A nanobody against the SWIRM domain of Candida albicans transcriptional adapter 2

A lone tryptophan lies near the end of the SWIRM domain of transcriptional adapter 2 from Candida albicans. It marks one edge of a site that runs across a helix of mixed greasy and polar side chains to a leucine with acidic neighbours. All structures and binding outcomes described here are computed, and none comes from an assay.

Target sequence: SKSTTARAPLDISHAADFELLSAEEKQLCATLRILPKPYLAIKNQLMREAVKNNGVLKKKDARQALKIDVNKASKIYEFFVHMGWCSQG

Starting nanobody: EVQLVESGGGVVQPGGSLRLSCAASGFSFRFNIMYWYRQAAGIERELIASINILGFTRYVDSVKGRFTISRDNSENTMYLQMNSLRAEDTGLYYCATLKIDGLDSTIVWGQGTLVTVSS

Structure prediction before any mutation:
């Protein structure tokens, strides 16, 4: 059988623009192994989509808008909903 | 071209108030997260407040309860209301935003406005 091993969180504490992330965002980025600069671009993209739709964002639309791994896009979307930055559709 | 112009700095006594403005042009202001930084002499610029495109704000502990960030998307302007000012708030205050290019982001800075808190 094929086994799957979760990767350890990435140490992003020395990456450029780390200070622009909240504590929760630092944990998210470390877990997803995404550096601050690309994360900030992703964040901007999702917030733009949410504003265009009066604060509502469907998971499929978030995944289509982002040009990253769909599993990471889904986890970032769930994080946004959890934080109250958008409402799920 | 992205341009950010700060204003409203000046000299004020401890306990006083100032309101800073950041006039923005060259980008879709309402779709950008906006930041305030400050830089005291001899130290690195520090992020002190942010406001995202949904109006959610975040502050560093040293300014919580005293500073309020806000934005007016119709005027392409961000504000920082600074109350109960202290000597350690003295410094050059910068507004900033992110220029987004694909999966990359770059900080864009204003020129800064000087705030001096002294008796």
């Amino acid at each position: 059988s094929k086994s799957t091993t979760a990767r350890a969180p990435l140490d992003i504490s020395h990456a450029a623009d780390f200070e622009l992330l909240s504590a929760e965002e630092k944990q998210l980025c470390a877990t997803l192994r995404i550096l601050p600069k690309p994360y900030l671009a992703i964040k901007n993209q999702l917030m733009r989509e949410a504003v265009k739709n009066n604060g509502v964002l469907k998971k499929k639309d978030a995944r289509q808008a982002l040009k990253i791994d769909v599993n990471k896009a889904s986890k970032i979307y769930e994080f946004f909903v959890h934080m109250g930055w958008c409402s799920q559709g | 071209e992205v341009q950010l112009v700060e204003s409203g700095g000046g000299v004020v006594q401890p306990g006083g108030s100032l309101r800073l403005s950041c006039a923005a042009s060259g980008f879709s202001f309402r779709f950008n997260i906006m930041y305030w930084y400050r830089q005291a002499a001899g130290i690195e610029r520090e992020l002190i407040a942010s406001i995202n495109i949904l109006g959610f704000t975040r502050y560093v502990d040293s300014v919580k309860g005293r500073f309020t960030i806000s934005r007016d998307n119709s005027e392409n302007t961000m504000y920082l209301q600074m109350n109960s000012l202290r000597a350690e708030d003295t410094g050059l205050y910068y507004c900033a935003t992110l220029k987004i290019d694909g999966l990359d982001s770059t900080i864009v800075w204003g020129q800064g406005t000087l705030v001096t808190v002294s008796s």

Residues are numbered sequentially along each chain, without an antibody scheme. At the start, the binder's CDR2 loop covers target Trp85, Met47 and Val51, while CDR1 reaches target Asn44 and Arg48. CDR3 lies along target Lys37 to Asn44 and joins CDR1 and framework residues in surrounding target Leu20. Each step edits the baseline, meaning the best design so far.

Step 1. The F31L/I53L variant is predicted to bind about as well as the start. In CDR1, Leu31 loses the phenylalanine's contact with target Lys52, and its backbone hydrogen bond moves from target Asn44 to Arg48. That arginine also gains packing from CDR2 Leu53 and a hydrogen bond from binder Asn32. Gains and losses may cancel, and neither edit is kept.

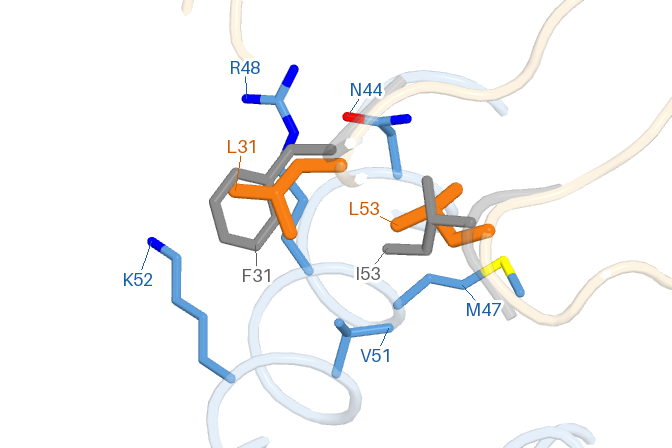
The F31L/I53L edits near target Asn44, Met47, Arg48, Val51 and Lys52, with old side chains gray, new ones orange and target residues blue. Only one of the repeated predictions is pictured each time, with dashes for its possible hydrogen bonds; the discussion ignores those that don't recur across predictions.

Step 2. The L54F variant is expected to bind far less avidly than the baseline. Leu54 of CDR2 rests against target Val51 and Trp85, whereas the phenylalanine variant cannot be placed reliably on the target. Both side chains are hydrophobic, so the ring's size or rigidity is the likely difficulty. Leucine stays.

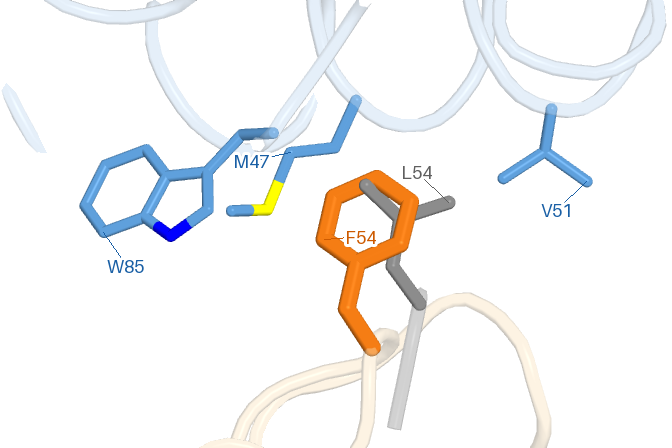
The L54F edit with target Met47, Val51 and Trp85.

Step 3. The F31D edit hurts predicted binding and is set aside. Asp31 retains the backbone hydrogen bond to target Asn44 and still touches Arg48, but gives up the ring's contacts with Val51 and Lys52. No salt bridge to the arginine appears, so the lost nonpolar contact seems to go uncompensated in this variant.

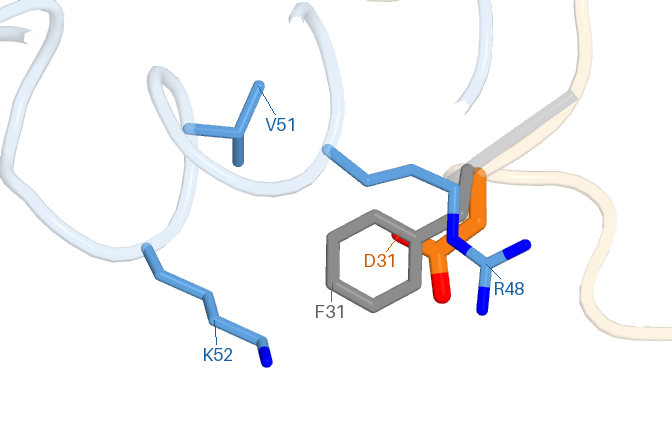
The F31D edit with target Arg48, Val51 and Lys52.

Step 4. The L98Y/T106W variant is computed to bind far worse, and the baseline stands. In CDR3, Leu98 sits against target Leu40, while Thr106 only grazes target Lys37. With both enlarged to aromatics, no dependable binding arrangement emerges. Crowding or a distorted loop is plausible, though neither edit can be singled out.

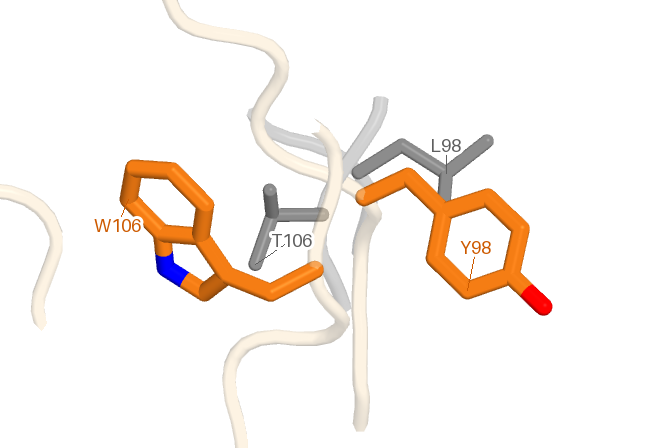
The L98Y/T106W edits, with the old binder superimposed on the new pose.

Step 5. The I53L variant is expected to bind more avidly and becomes the baseline. Leu53 preserves the isoleucine's contacts with target Met47 and Val51 and adds Arg48, which also gains a hydrogen bond to the backbone of binder Phe31. Branching farther from the backbone apparently suits this helix. The comparison suggests that F31L offset this benefit in step 1.

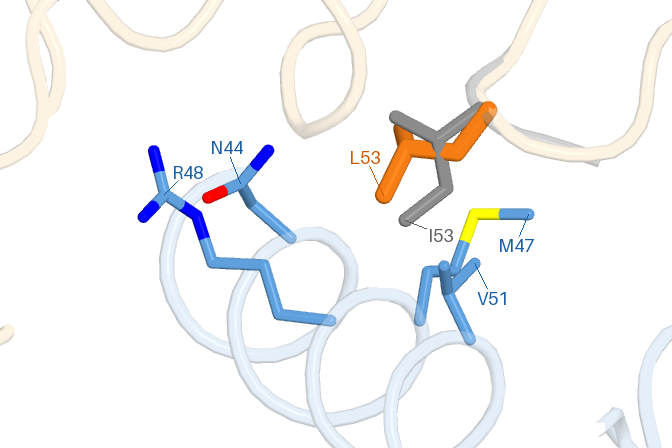
The I53L edit with target Asn44, Met47, Arg48 and Val51.

Step 6. The Y35F edit severely weakens predicted binding and is dropped. Tyr35 of CDR1 leans on target Leu20, and removing just its hydroxyl leaves the binder without a credible placement. The packing contact does not explain so large an effect, since phenylalanine offers the same ring.

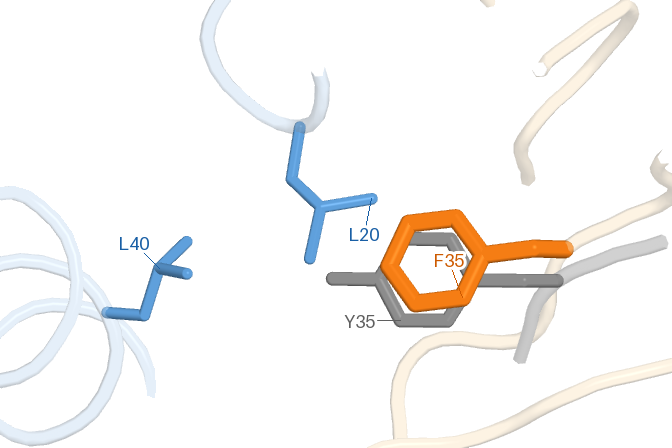
The Y35F edit with target Leu20 and Leu40.

Step 7. The F56H/I107K variant is predicted to bind better, and both edits carry forward. In CDR3, Lys107 replaces the isoleucine's packing against target Asp17 and Leu20 with a salt bridge to Asp17. In CDR2, His56 only brushes target Trp85, where phenylalanine packed, and binder Ile33 now meets target Lys43 and Asn44. Charge pairing is an attractive explanation, but the two edits are not separated here.

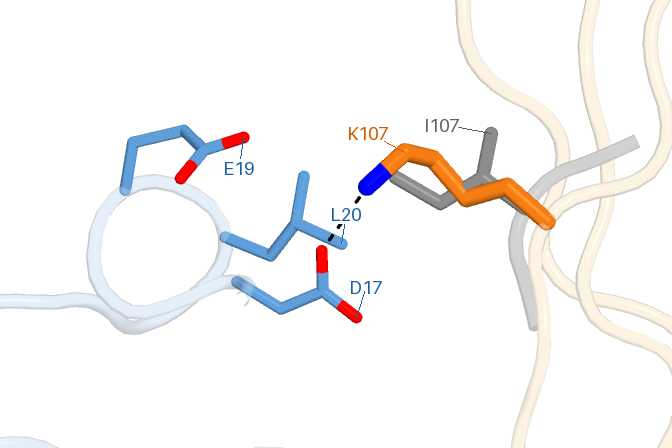
The I107K edit with target Asp17, Glu19 and Leu20.

Step 8. The F31D/K99E variant is expected to bind about as well as the baseline and is not adopted. Asp31 holds on to target Arg48 but loses Val51 and Lys52, while CDR3 position 99 makes no lasting contact with either charge. Binder Leu53 also leaves target Val51. A new hydrogen bond from binder His56 to target Trp85, and packing of binder Tyr37 against target Leu20, may compensate.

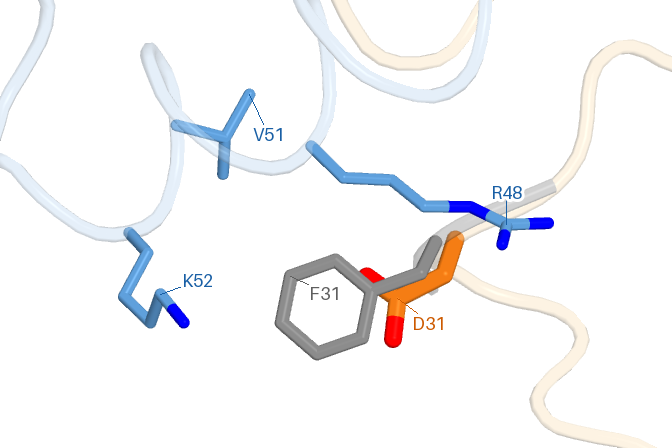
The F31D edit beside target Arg48, Val51 and Lys52.

Step 9. The F29I/F31L pair helps predicted binding and enters the baseline. Leu31 keeps the backbone hydrogen bond to target Arg48 and the contact with Lys52, but no longer packs against Arg48 or Val51. Position 29, also in CDR1, has no persistent target contact before or after. The contacts do not explain the gain, which might arise from the loop's own shape.

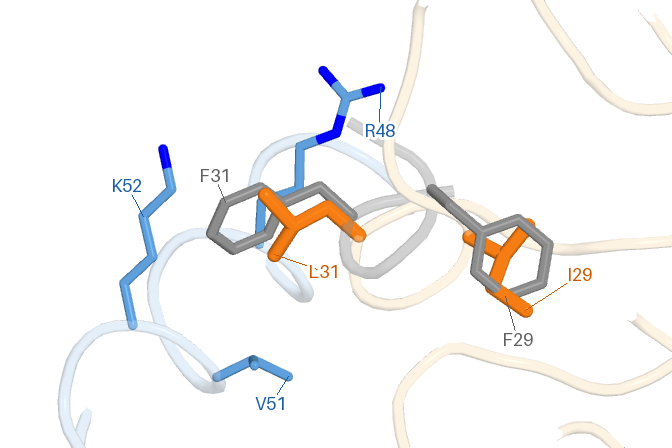
The F29I/F31L edits with target Arg48, Val51 and Lys52.

Step 10. The R58V/K107H variant is computed to bind far worse and is discarded. Arg58 of CDR2 donates hydrogen bonds to the backbone of target Leu20 and Leu21 and touches Ser22; valine does none of this. His107 meets target Leu20 but loses the salt bridge to Asp17, and the contacts of binder Tyr35 and Tyr37 also shift. Removing both polar anchors probably loosens this end of the interface, although their shares are unknown.

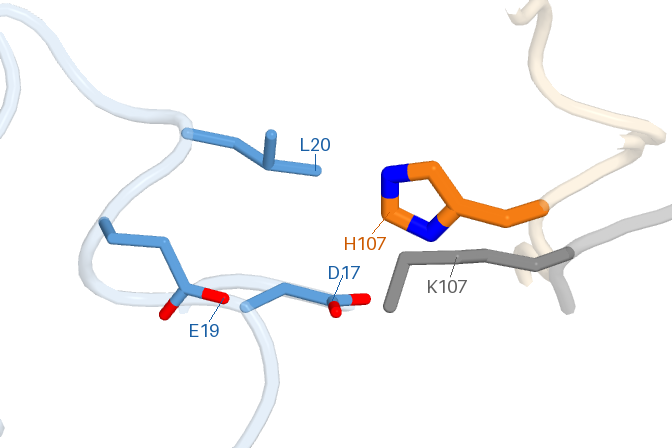
The K107H edit with target Asp17, Glu19 and Leu20.

Step 11. The L31F/H56F variant is expected to bind less avidly than the baseline, which stays in place. The restored Phe31 regains packing against target Arg48 and Val51, and Phe56 lies against target Trp85, which histidine only skimmed. The interface looks fuller, so these contacts give no evident reason for the decline.

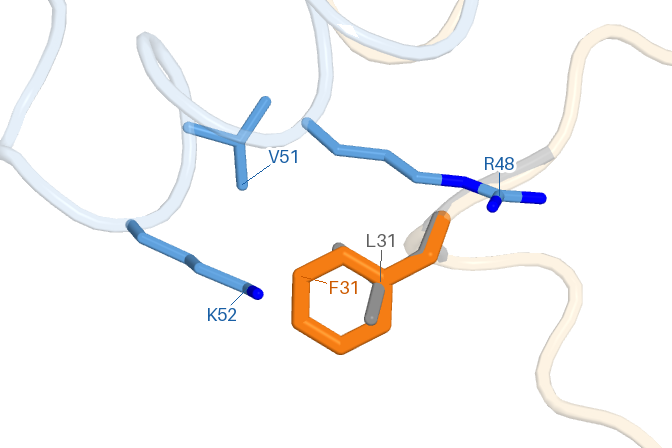
The L31F edit with target Arg48, Val51 and Lys52.

Step 12. The I100F edit hurts predicted binding and is not kept. Ile100 of CDR3 fits against target Ala41 and Asn44, and phenylalanine extends this to Leu40. Among other shifts, binder Asn32 loses a hydrogen bond to target Arg48 and binder Ile33 leaves target Asn44. The ring may be too bulky to lie on the helix without displacing its neighbours.

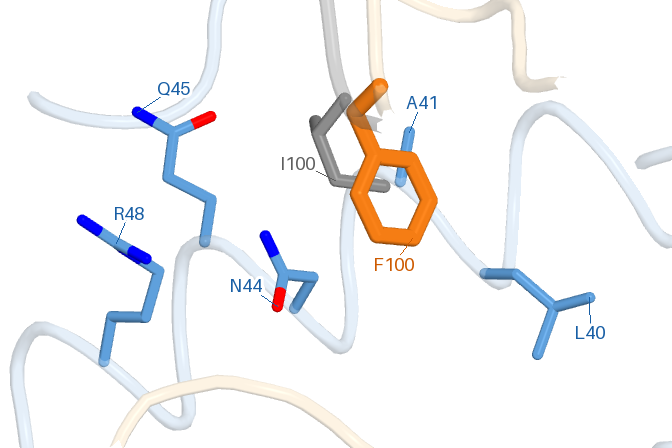
The I100F edit with target Leu40, Ala41, Asn44, Gln45 and Arg48.

Step 13. The H56W variant is predicted to bind worse, so histidine remains. Binder Trp56 makes fuller contact with target Trp85, and packing is also added at target Leu20 and Met47. As in step 11, more contact accompanies a poorer result. The smaller, more polar histidine may better suit this edge of the site.

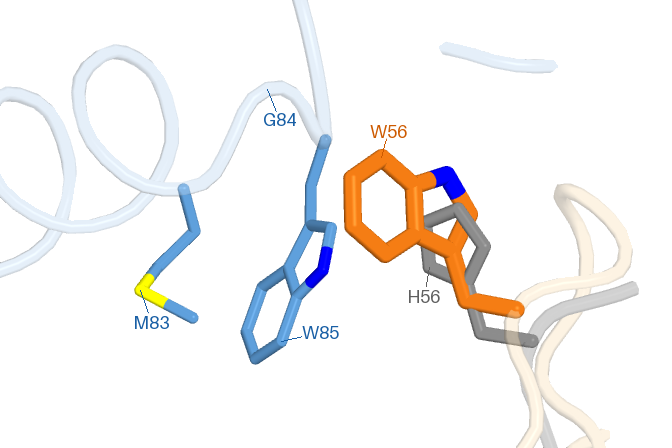
The H56W edit with target Met83, Gly84 and Trp85.

Step 14. The H56L/K107E variant is expected to bind far less avidly and is rejected. In the baseline, His56 grazes target Trp85 and Lys107 pairs with target Asp17; the variant yields no trustworthy complex. Repulsion between the new glutamate and target Asp17 and Glu19 is a reasonable inference, though H56L may contribute.

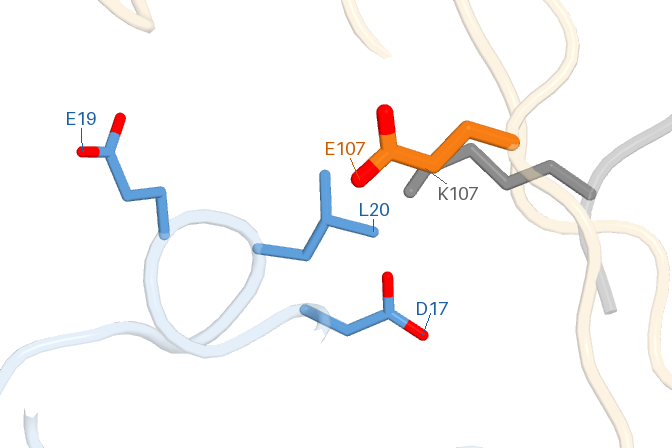
The K107E edit with target Asp17, Glu19 and Leu20.

Step 15. The L31F edit is roughly neutral for predicted binding, and leucine stays. Phe31 keeps the backbone hydrogen bond to target Arg48 and packs against Arg48 and Val51 in place of Lys52. This tolerance points to H56F as the probable cause of the loss in step 11, and to F29I as the probable source of the gain in step 9.

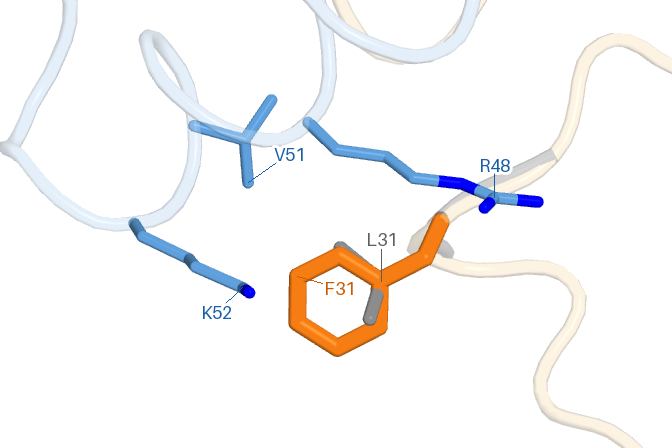
The L31F edit beside target Arg48, Val51 and Lys52.

Step 16. The I100V variant is computed to bind about equally well, leaving the baseline unchanged. Valine reaches the same target residues as isoleucine, Ala41 and Asn44, while a few packing contacts shift elsewhere. Taken with step 12, this suggests that a compact branched side chain suffices here.

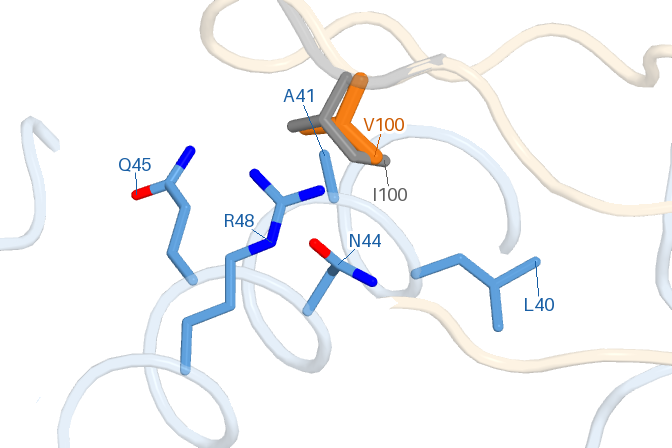
The I100V edit with target Leu40, Ala41, Asn44, Gln45 and Arg48.

Step 17. The S105A variant is expected to bind about as well as the baseline and is not carried forward. Ala105 in CDR3 retains its backbone hydrogen bond to target Lys37, but lacks the serine hydroxyl that bonded to that residue's backbone. Binder Tyr37 also loses its hydrogen bond to target Glu19. Neither lost bond seems essential, perhaps because water can substitute.

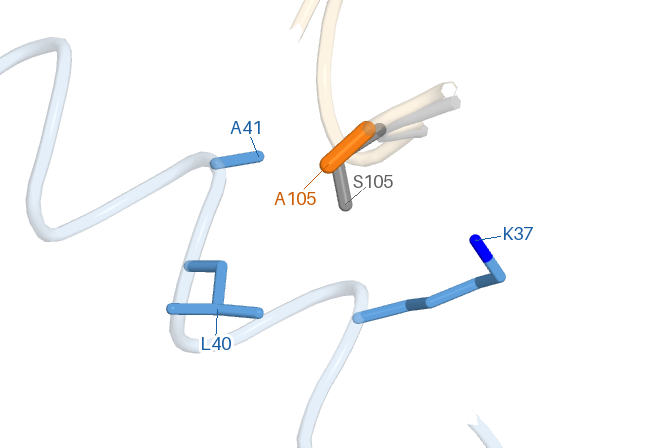
The S105A edit with target Lys37, Leu40 and Ala41.

Step 18. The N52L edit helps predicted binding and is kept. In CDR2, Asn52 touched target Met47, whereas Leu52 settles against target Lys43 and Trp85. Binder Leu54 in turn leaves the tryptophan and gains target Met47 and Val51. Leucine plausibly matches the indole ring and the lysine's hydrocarbon stem better than an amide does, freeing its neighbour to cover the helix.

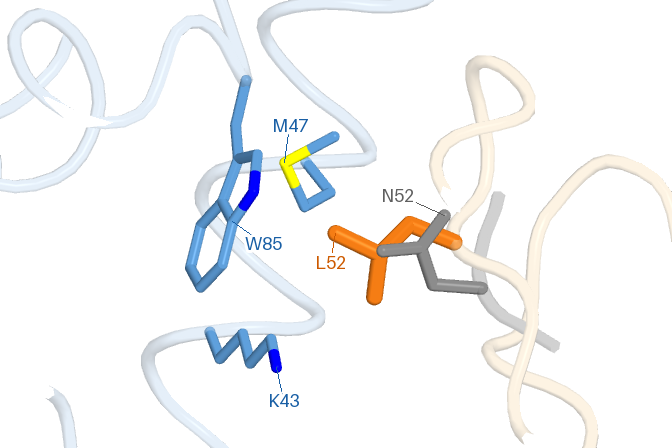
The N52L edit with target Lys43, Met47 and Trp85.

The best design of the series carries F29I/F31L/N52L/I53L/F56H/I107K. It is predicted to bind far better than the start, with a confidently modelled interface.

Final nanobody: EVQLVESGGGVVQPGGSLRLSCAASGFSIRLNIMYWYRQAAGIERELIASILLLGHTRYVDSVKGRFTISRDNSENTMYLQMNSLRAEDTGLYYCATLKIDGLDSTKVWGQGTLVTVSS

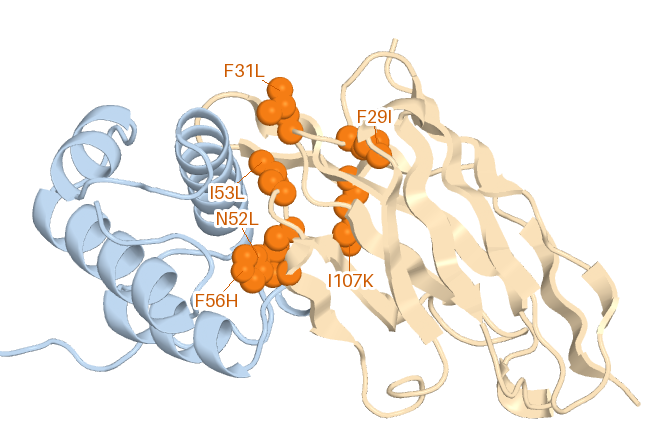
The whole final complex, with the target pale blue, the binder pale orange and the side chains that differ from the start shown as orange spheres.

Over the target patch formed by Lys43, Met47, Arg48, Val51 and Trp85, the predictions favor leucines at binder positions 52, 53 and 54, with histidine at 56 beside target Gly84 and Trp85. Binder position 31 bonds to target Arg48 through its backbone and accepts leucine or phenylalanine when position 29 is isoleucine. Against target Leu40, Ala41 and Asn44, compact aliphatic residues are favored: leucine at binder position 98 and isoleucine or valine at 100. Serine and alanine both serve at 105.

Around target Leu20, the favored designs combine packing with polar anchors. They retain binder Tyr35 with its hydroxyl, Arg58 to bond with the target backbone, and Lys107 to pair with target Asp17 and Glu19. The predictions argue against phenylalanine at binder positions 35, 54 and 100, large aromatics at 56, and aspartate alone at 31. On the evidence of paired edits, they also discourage an acid at 107, the joint loss of Arg58 and Lys107, and aromatics at both 98 and 106. Overall, they reward matched shape and charge more than added bulk.